Side-chain edits in a minibinder against a thioesterase domain-containing protein

The target is a thioesterase domain-containing protein from Actinomycetota, with the sequence: MDNTDLSSGLIGMLGIRVVSVDADSCVLSWTTGPEHFQPVGITHGGVFCAAVETAASIAAGAWFGDRGQVVGTSNHTEFLRPVREGTMTATAIPVHRGRSQQLWDVAITDEQGRLVSTGRVRLANLPG

The starting design, a minibinder of 64 residues, has the sequence: GEEEVRRGEEEVKKMPPHEVPRYYIEFLRARRAARGAGEIDEDLDPDELDREFNRALLRELRRR

Every structure and effect described here rests on a computed prediction of the interface, not on measurement.

The first step takes the starting design as the baseline and makes the edits V12->M and R29->H. The variant is predicted to bind the target worse. In the baseline, V12 on binder helix 1 only grazes target Q112 and G113, while R29 on helix 2 forms a salt bridge with target D105 and hydrogen bonds to the backbone of I93 and P94. The variant cannot be placed reliably on the target, and the loss cannot be assigned to either edit.

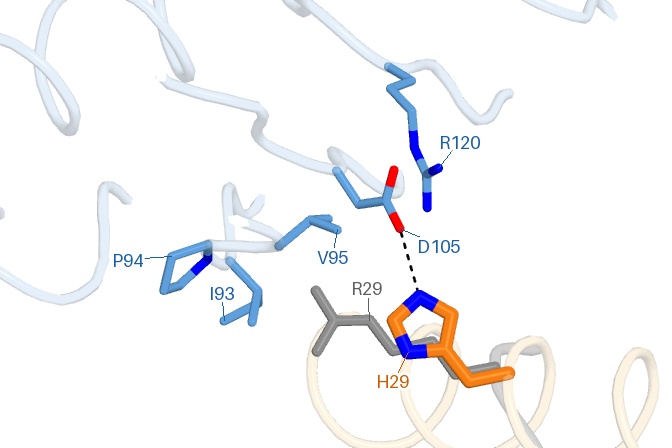
R29->H near target I93, P94, V95, D105 and R120, with the old side chain gray, the new one orange and target residues blue. The close-ups each come from a single predicted structure, whose polar contacts are dashed; the text goes by what most predictions agree on, which may be fewer bonds.

If the binder acquires L28->I, the complex is expected to be far less stable. L28, on helix 2, lightly touches target L115 and T118, and the variant has no dependable binding position. So light a contact does not explain so large a loss, although isoleucine branches next to the backbone and may fit this helix poorly.

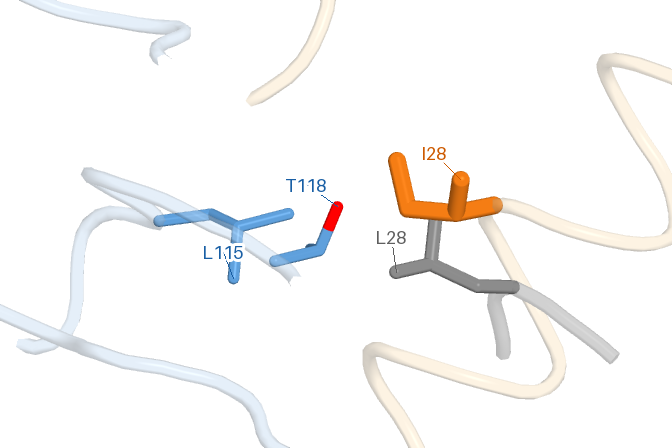
L28->I beside target L115 and T118.

After P21->N and D50->F together, predicted affinity stands far above that of the baseline. P21, on helix 2, rests against the target strand residues T89, T91, A107 and T109. Asparagine keeps most of this packing and adds hydrogen bonds to T91 and T109 and to the backbone of T89 and A107. Its amide both donates and accepts, which suits a patch of hydroxyls and exposed backbone. On binder helix 3, F50 still lies against target R114 but gives up the aspartate's salt bridge with R81 and its bond to the L115 backbone.

Elsewhere, binder P17 now meets target T89, and binder Y24 reaches target T109 and the G113 backbone. Binder H18 and R29 lose hydrogen bonds to target T91 and I93 respectively, and binder V20 eases away from G113. This step does not separate the two edits, and both enter the baseline.

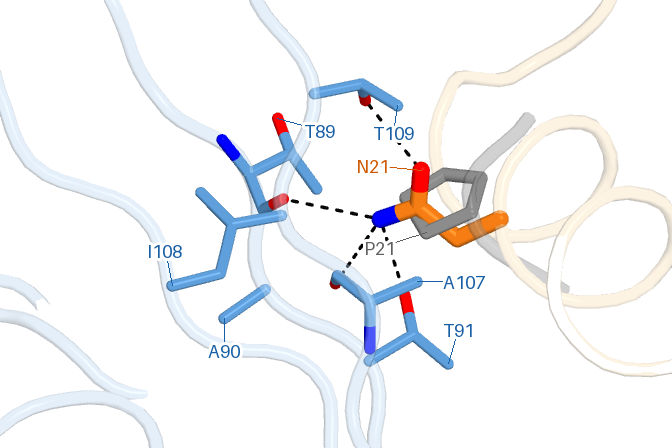
P21->N among target T89, A90, T91, A107, I108 and T109.

For I25->E with L28->M, the predicted binding outlook is strongly negative. Binder I25 sits against target I93, D105, V106 and A107, and binder L28 by now rests on target L115. The variant finds no reliable placement. A glutamate in a largely nonpolar patch beside an aspartate is a plausible cause, but the methionine may also contribute.

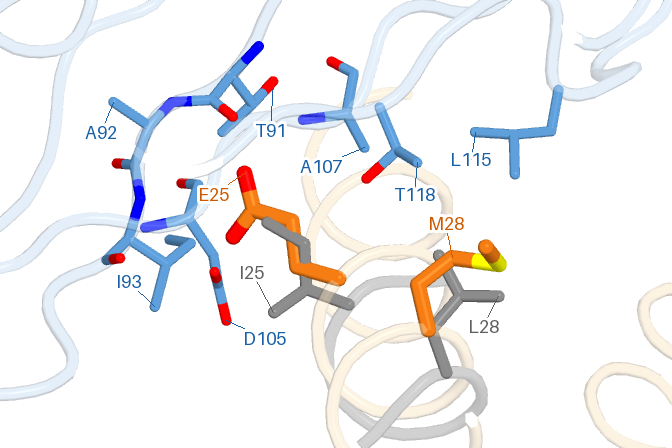
I25->E and L28->M, laid onto the earlier design's pose, with target T91, A92, I93, D105, A107, L115 and T118.

The N21->I variant, built from the same baseline, is predicted to be much the weaker binder. Its position on the target is uncertain. An isoleucine side chain can form none of the asparagine's hydrogen bonds to the target's threonines and backbone, which suggests that nonpolar bulk is no substitute for them.

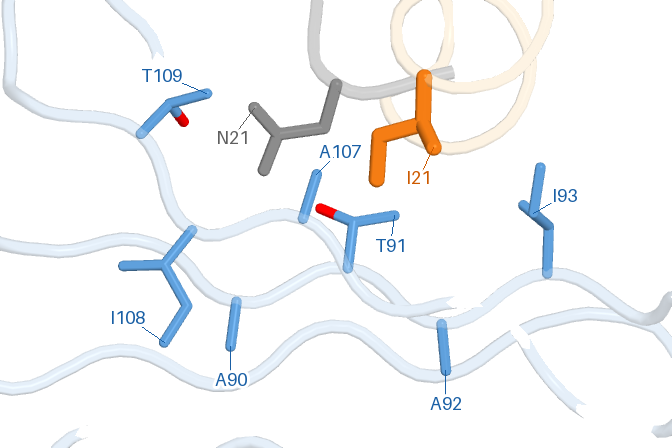
N21->I with target A90, T91, A92, I93, A107, I108 and T109.

With R29->H alone, the variant is predicted to bind about as well as the baseline. Histidine trades the salt bridge with target D105 for a hydrogen bond and loses the bond to the P94 backbone, but it also removes a positive charge from beside target R120. These effects may roughly cancel. The baseline keeps R29.

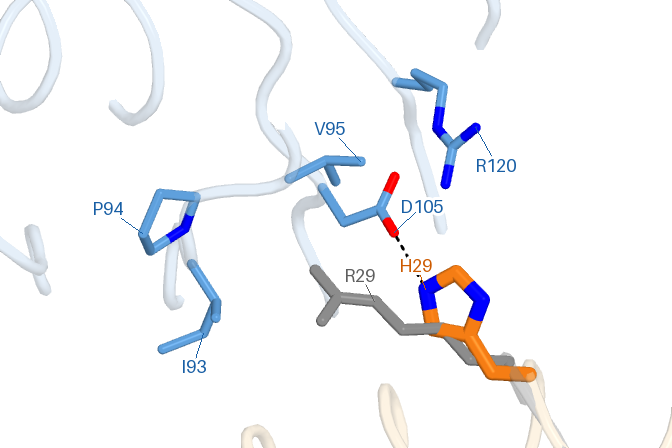
R29->H with target I93, P94, V95, D105 and R120.

Should the binder take on V20->R, the modelled complex becomes less stable. V20, on helix 2, only brushes target G113, whereas arginine packs there and hydrogen bonds to target T109 and the D110 backbone. Binder V12 and F50 also gain contact with G113. These additions do not account for the loss, though ordering and desolvating a long charged side chain may cost more than they return.

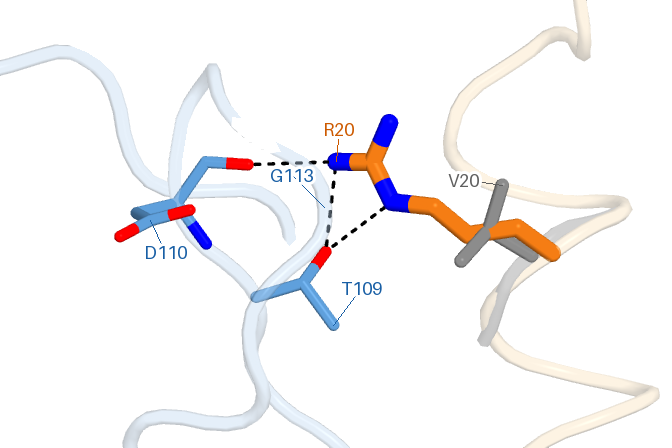
V20->R near target T109, D110 and G113.

Computed affinity after L28->V and L49->V falls below that of the baseline. The shorter V28 scarcely reaches target L115, on which the leucine rests. On helix 3, V49 keeps a faint contact with L115 and loses one with target L80. Thinner packing around L115 is a reasonable explanation, with the share of each edit unknown.

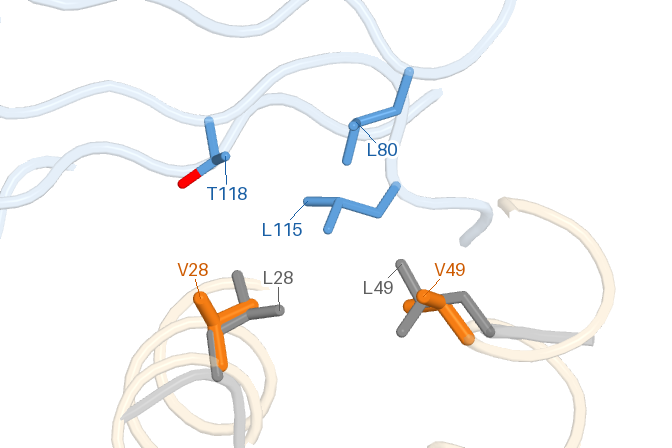
L28->V and L49->V with target L80, L115 and T118.

The edit P46->V has a negative predicted outlook for binding. P46, on helix 3, lies against target R81 and hydrogen bonds to it through the backbone. Valine keeps neither contact and only skims target L80. Binder L28 also loses its packing against target L115, although binder V12 gains some against G113. The proline ring probably holds the backbone in a shape that suits R81.

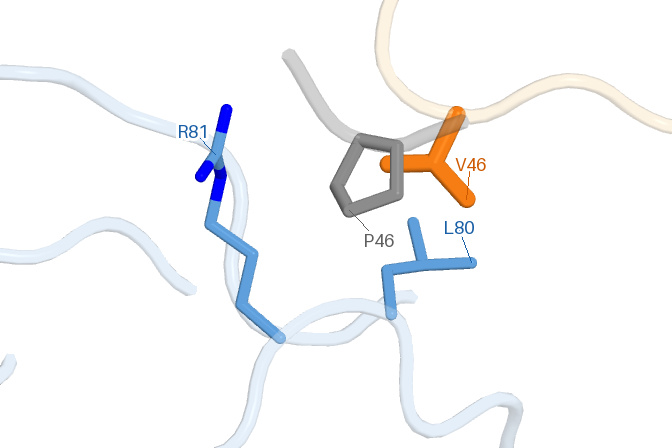
P46->V beside target L80 and R81.

Built from the baseline, the V12->M variant is the stronger binder in the prediction. Valine hardly reaches the target loop at Q112 and G113, while the longer methionine settles against G113, where the lack of a side chain leaves the backbone accessible. This packing appears to outweigh a lost hydrogen bond between binder Y24 and the target L115 backbone. M12 joins the baseline. The same edit was part of the unfavorable pair in the first step, so a paired result on one background can be a poor guide to a single edit on another.

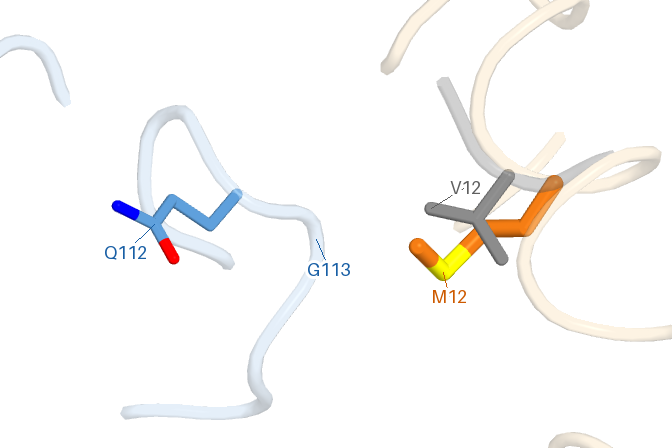
V12->M beside target Q112 and G113.

The variant carrying K13->S and P46->L is predicted to bind worse than this new baseline. On helix 1, serine loses the lysine's slight contact with target Q112. L46 lies against target L80 in place of R81, and the salt bridge from binder D47 to R81 disappears, as does the packing of binder R22 against target I93. Neither edit is isolated, but the retreat from R81 resembles that seen with valine at position 46.

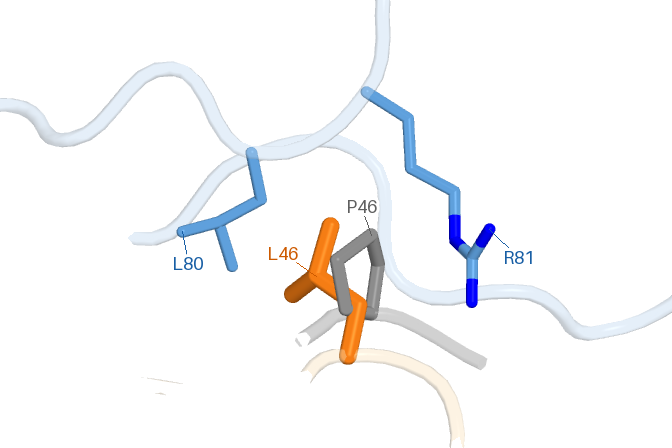
P46->L beside target L80 and R81.

Assuming the binder acquires R29->Y, the complex is expected to be less stable. Tyrosine merely grazes target R120 and keeps neither of the arginine's links to D105 and the P94 backbone. Binder Y24 regains its bond to the target L115 backbone, apparently without making up the difference. Since histidine retains a bond to D105 and is tolerated, a polar partner for that aspartate seems to matter.

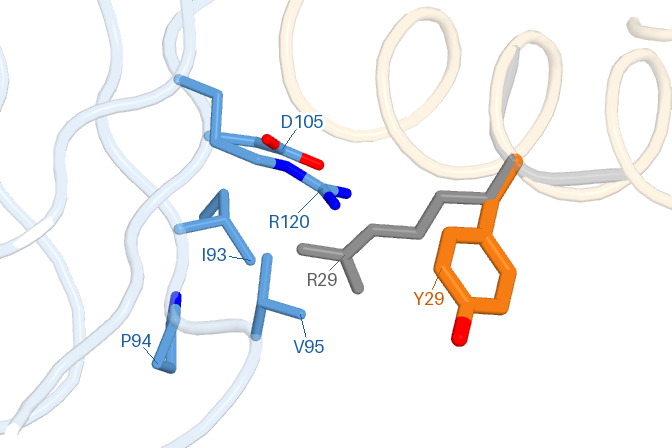
R29->Y with target I93, P94, V95, D105 and R120.

Predicted affinity after F50->I stands below that of the baseline. Both side chains lie against target R114, but binder P46 no longer packs against target R81. A flat aromatic ring may cover the R114 side chain better than a branched aliphatic group does, and may help to seat helix 3.

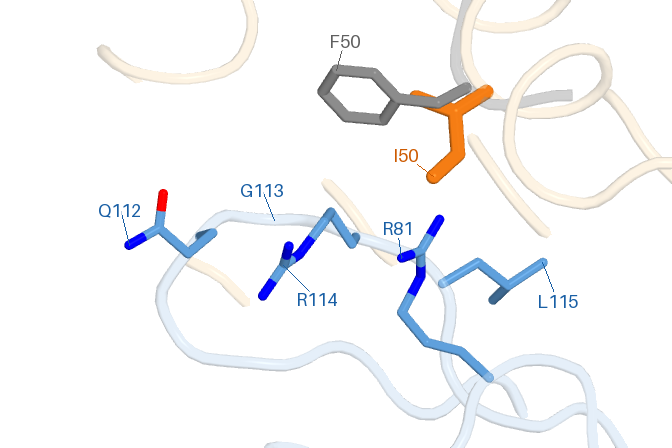
F50->I with target R81, Q112, G113, R114 and L115.

For D47->E, the computed outlook is neutral. D47, on helix 3, forms a salt bridge with target R81, and the longer glutamate reaches both R81 and R114. The extra pairing brings no evident benefit, perhaps because water competes for the charges and glutamate has more flexibility to lose. D47 stays in the baseline.

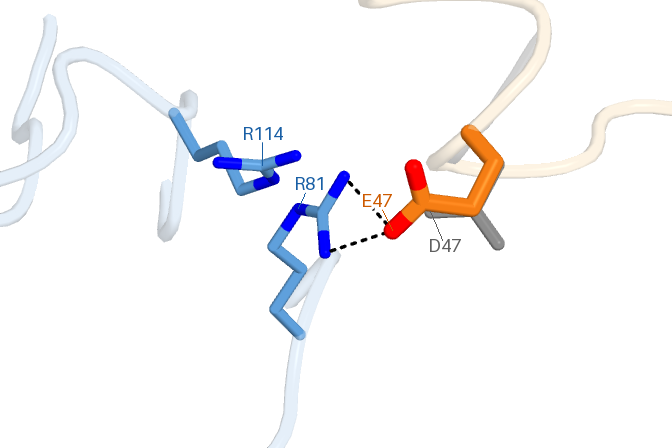
D47->E with target R81 and R114.

The F50->E variant, made from the baseline, is modelled as the weaker binder. Glutamate stays against target R114 and forms a salt bridge with R81, as the original aspartate does. Taken with the isoleucine result, this suggests that the aromatic ring offers something that neither a complementary charge nor aliphatic packing supplies.

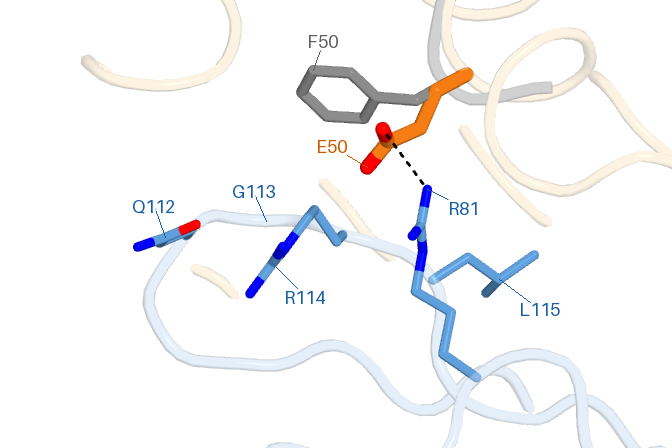
F50->E with target R81, Q112, G113, R114 and L115.

The variant with M12->T and N21->I is predicted to bind far worse. It has no trustworthy placement, and it lacks both the methionine that reaches target G113 and the amide that bonds around target T91 and T109. N21->I causes a large loss by itself, so this step says little about threonine at position 12.

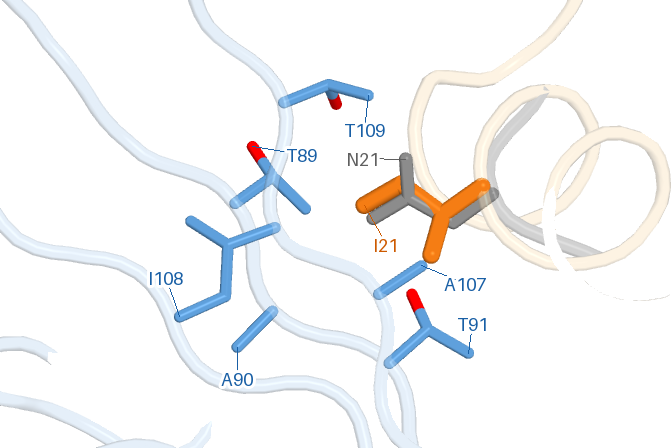
N21->I, laid onto the earlier design's pose, with target T89, A90, T91, A107, I108 and T109.

If the binder instead acquires N21->M, the complex is expected to be far less stable. Again no binding position is well defined. Methionine is flexible and unbranched, yet it too fares badly, which points to the missing hydrogen bonds with the target strands more than to the particular shape of isoleucine.

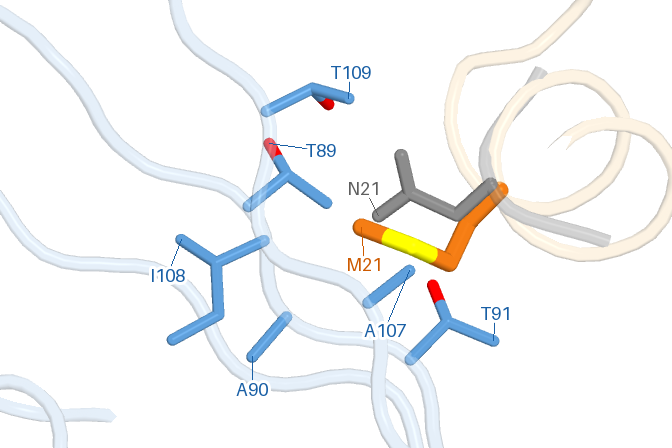
N21->M, laid onto the earlier design's pose, with target T89, A90, T91, A107, I108 and T109.

After M12->W, predicted affinity lies below that of the baseline. Tryptophan keeps the methionine's contact with target G113 and adds packing against Q112, so the contacts alone leave the loss unexplained. A large rigid ring may adapt to this loop less easily than a flexible chain.

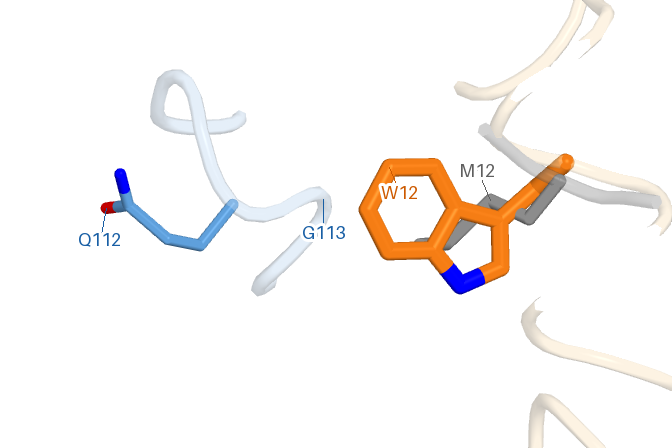
M12->W beside target Q112 and G113.

The best design carries V12->M, P21->N and D50->F. It has a confidently modelled interface and is predicted to bind far better than the starting design. Its sequence is: GEEEVRRGEEEMKKMPPHEVNRYYIEFLRARRAARGAGEIDEDLDPDELFREFNRALLRELRRR

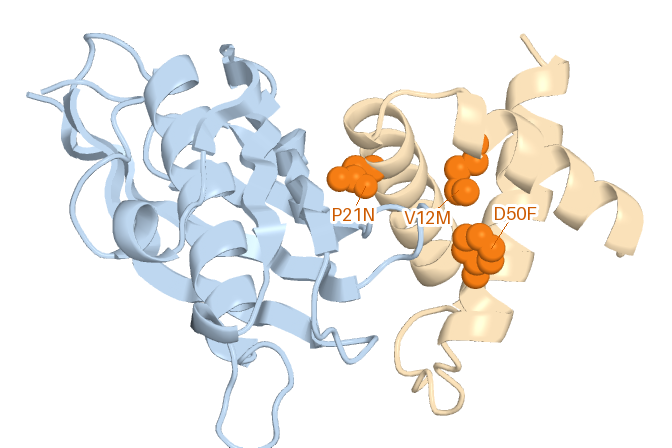
The whole final complex, with the target pale blue, the binder pale orange and the side chains that differ from the start as orange spheres.

Against this target, the predictions favor a helix that lies on the strands and combines hydrogen bonding with nonpolar packing. The clearest preference is for asparagine at binder position 21, bonded to target T91, T109 and the nearby backbone. Around it, binder I25 covers the patch at target I93 and A107, while binder Y24 and L28 rest on target L115. Of these three, only L28 is edited alone, and leucine is much preferred to isoleucine. Binder position 29 appears to need a polar partner for target D105, with arginine and histidine both serving.

At the target's loops, the predictions favor a flexible methionine at binder position 12 against G113, proline at 46 against R81, and phenylalanine at 50 against R114, with either acidic residue at 47 pairing with R81. They disfavor isoleucine or methionine at 21, arginine at 20, tyrosine at 29, tryptophan at 12, valine at 46, and isoleucine or glutamate at 50. On the weaker evidence of paired edits, they also disfavor an acid at 25 and shorter side chains around target L115. Added contacts alone are a poor guide, since several variants gain them with no rise in predicted affinity.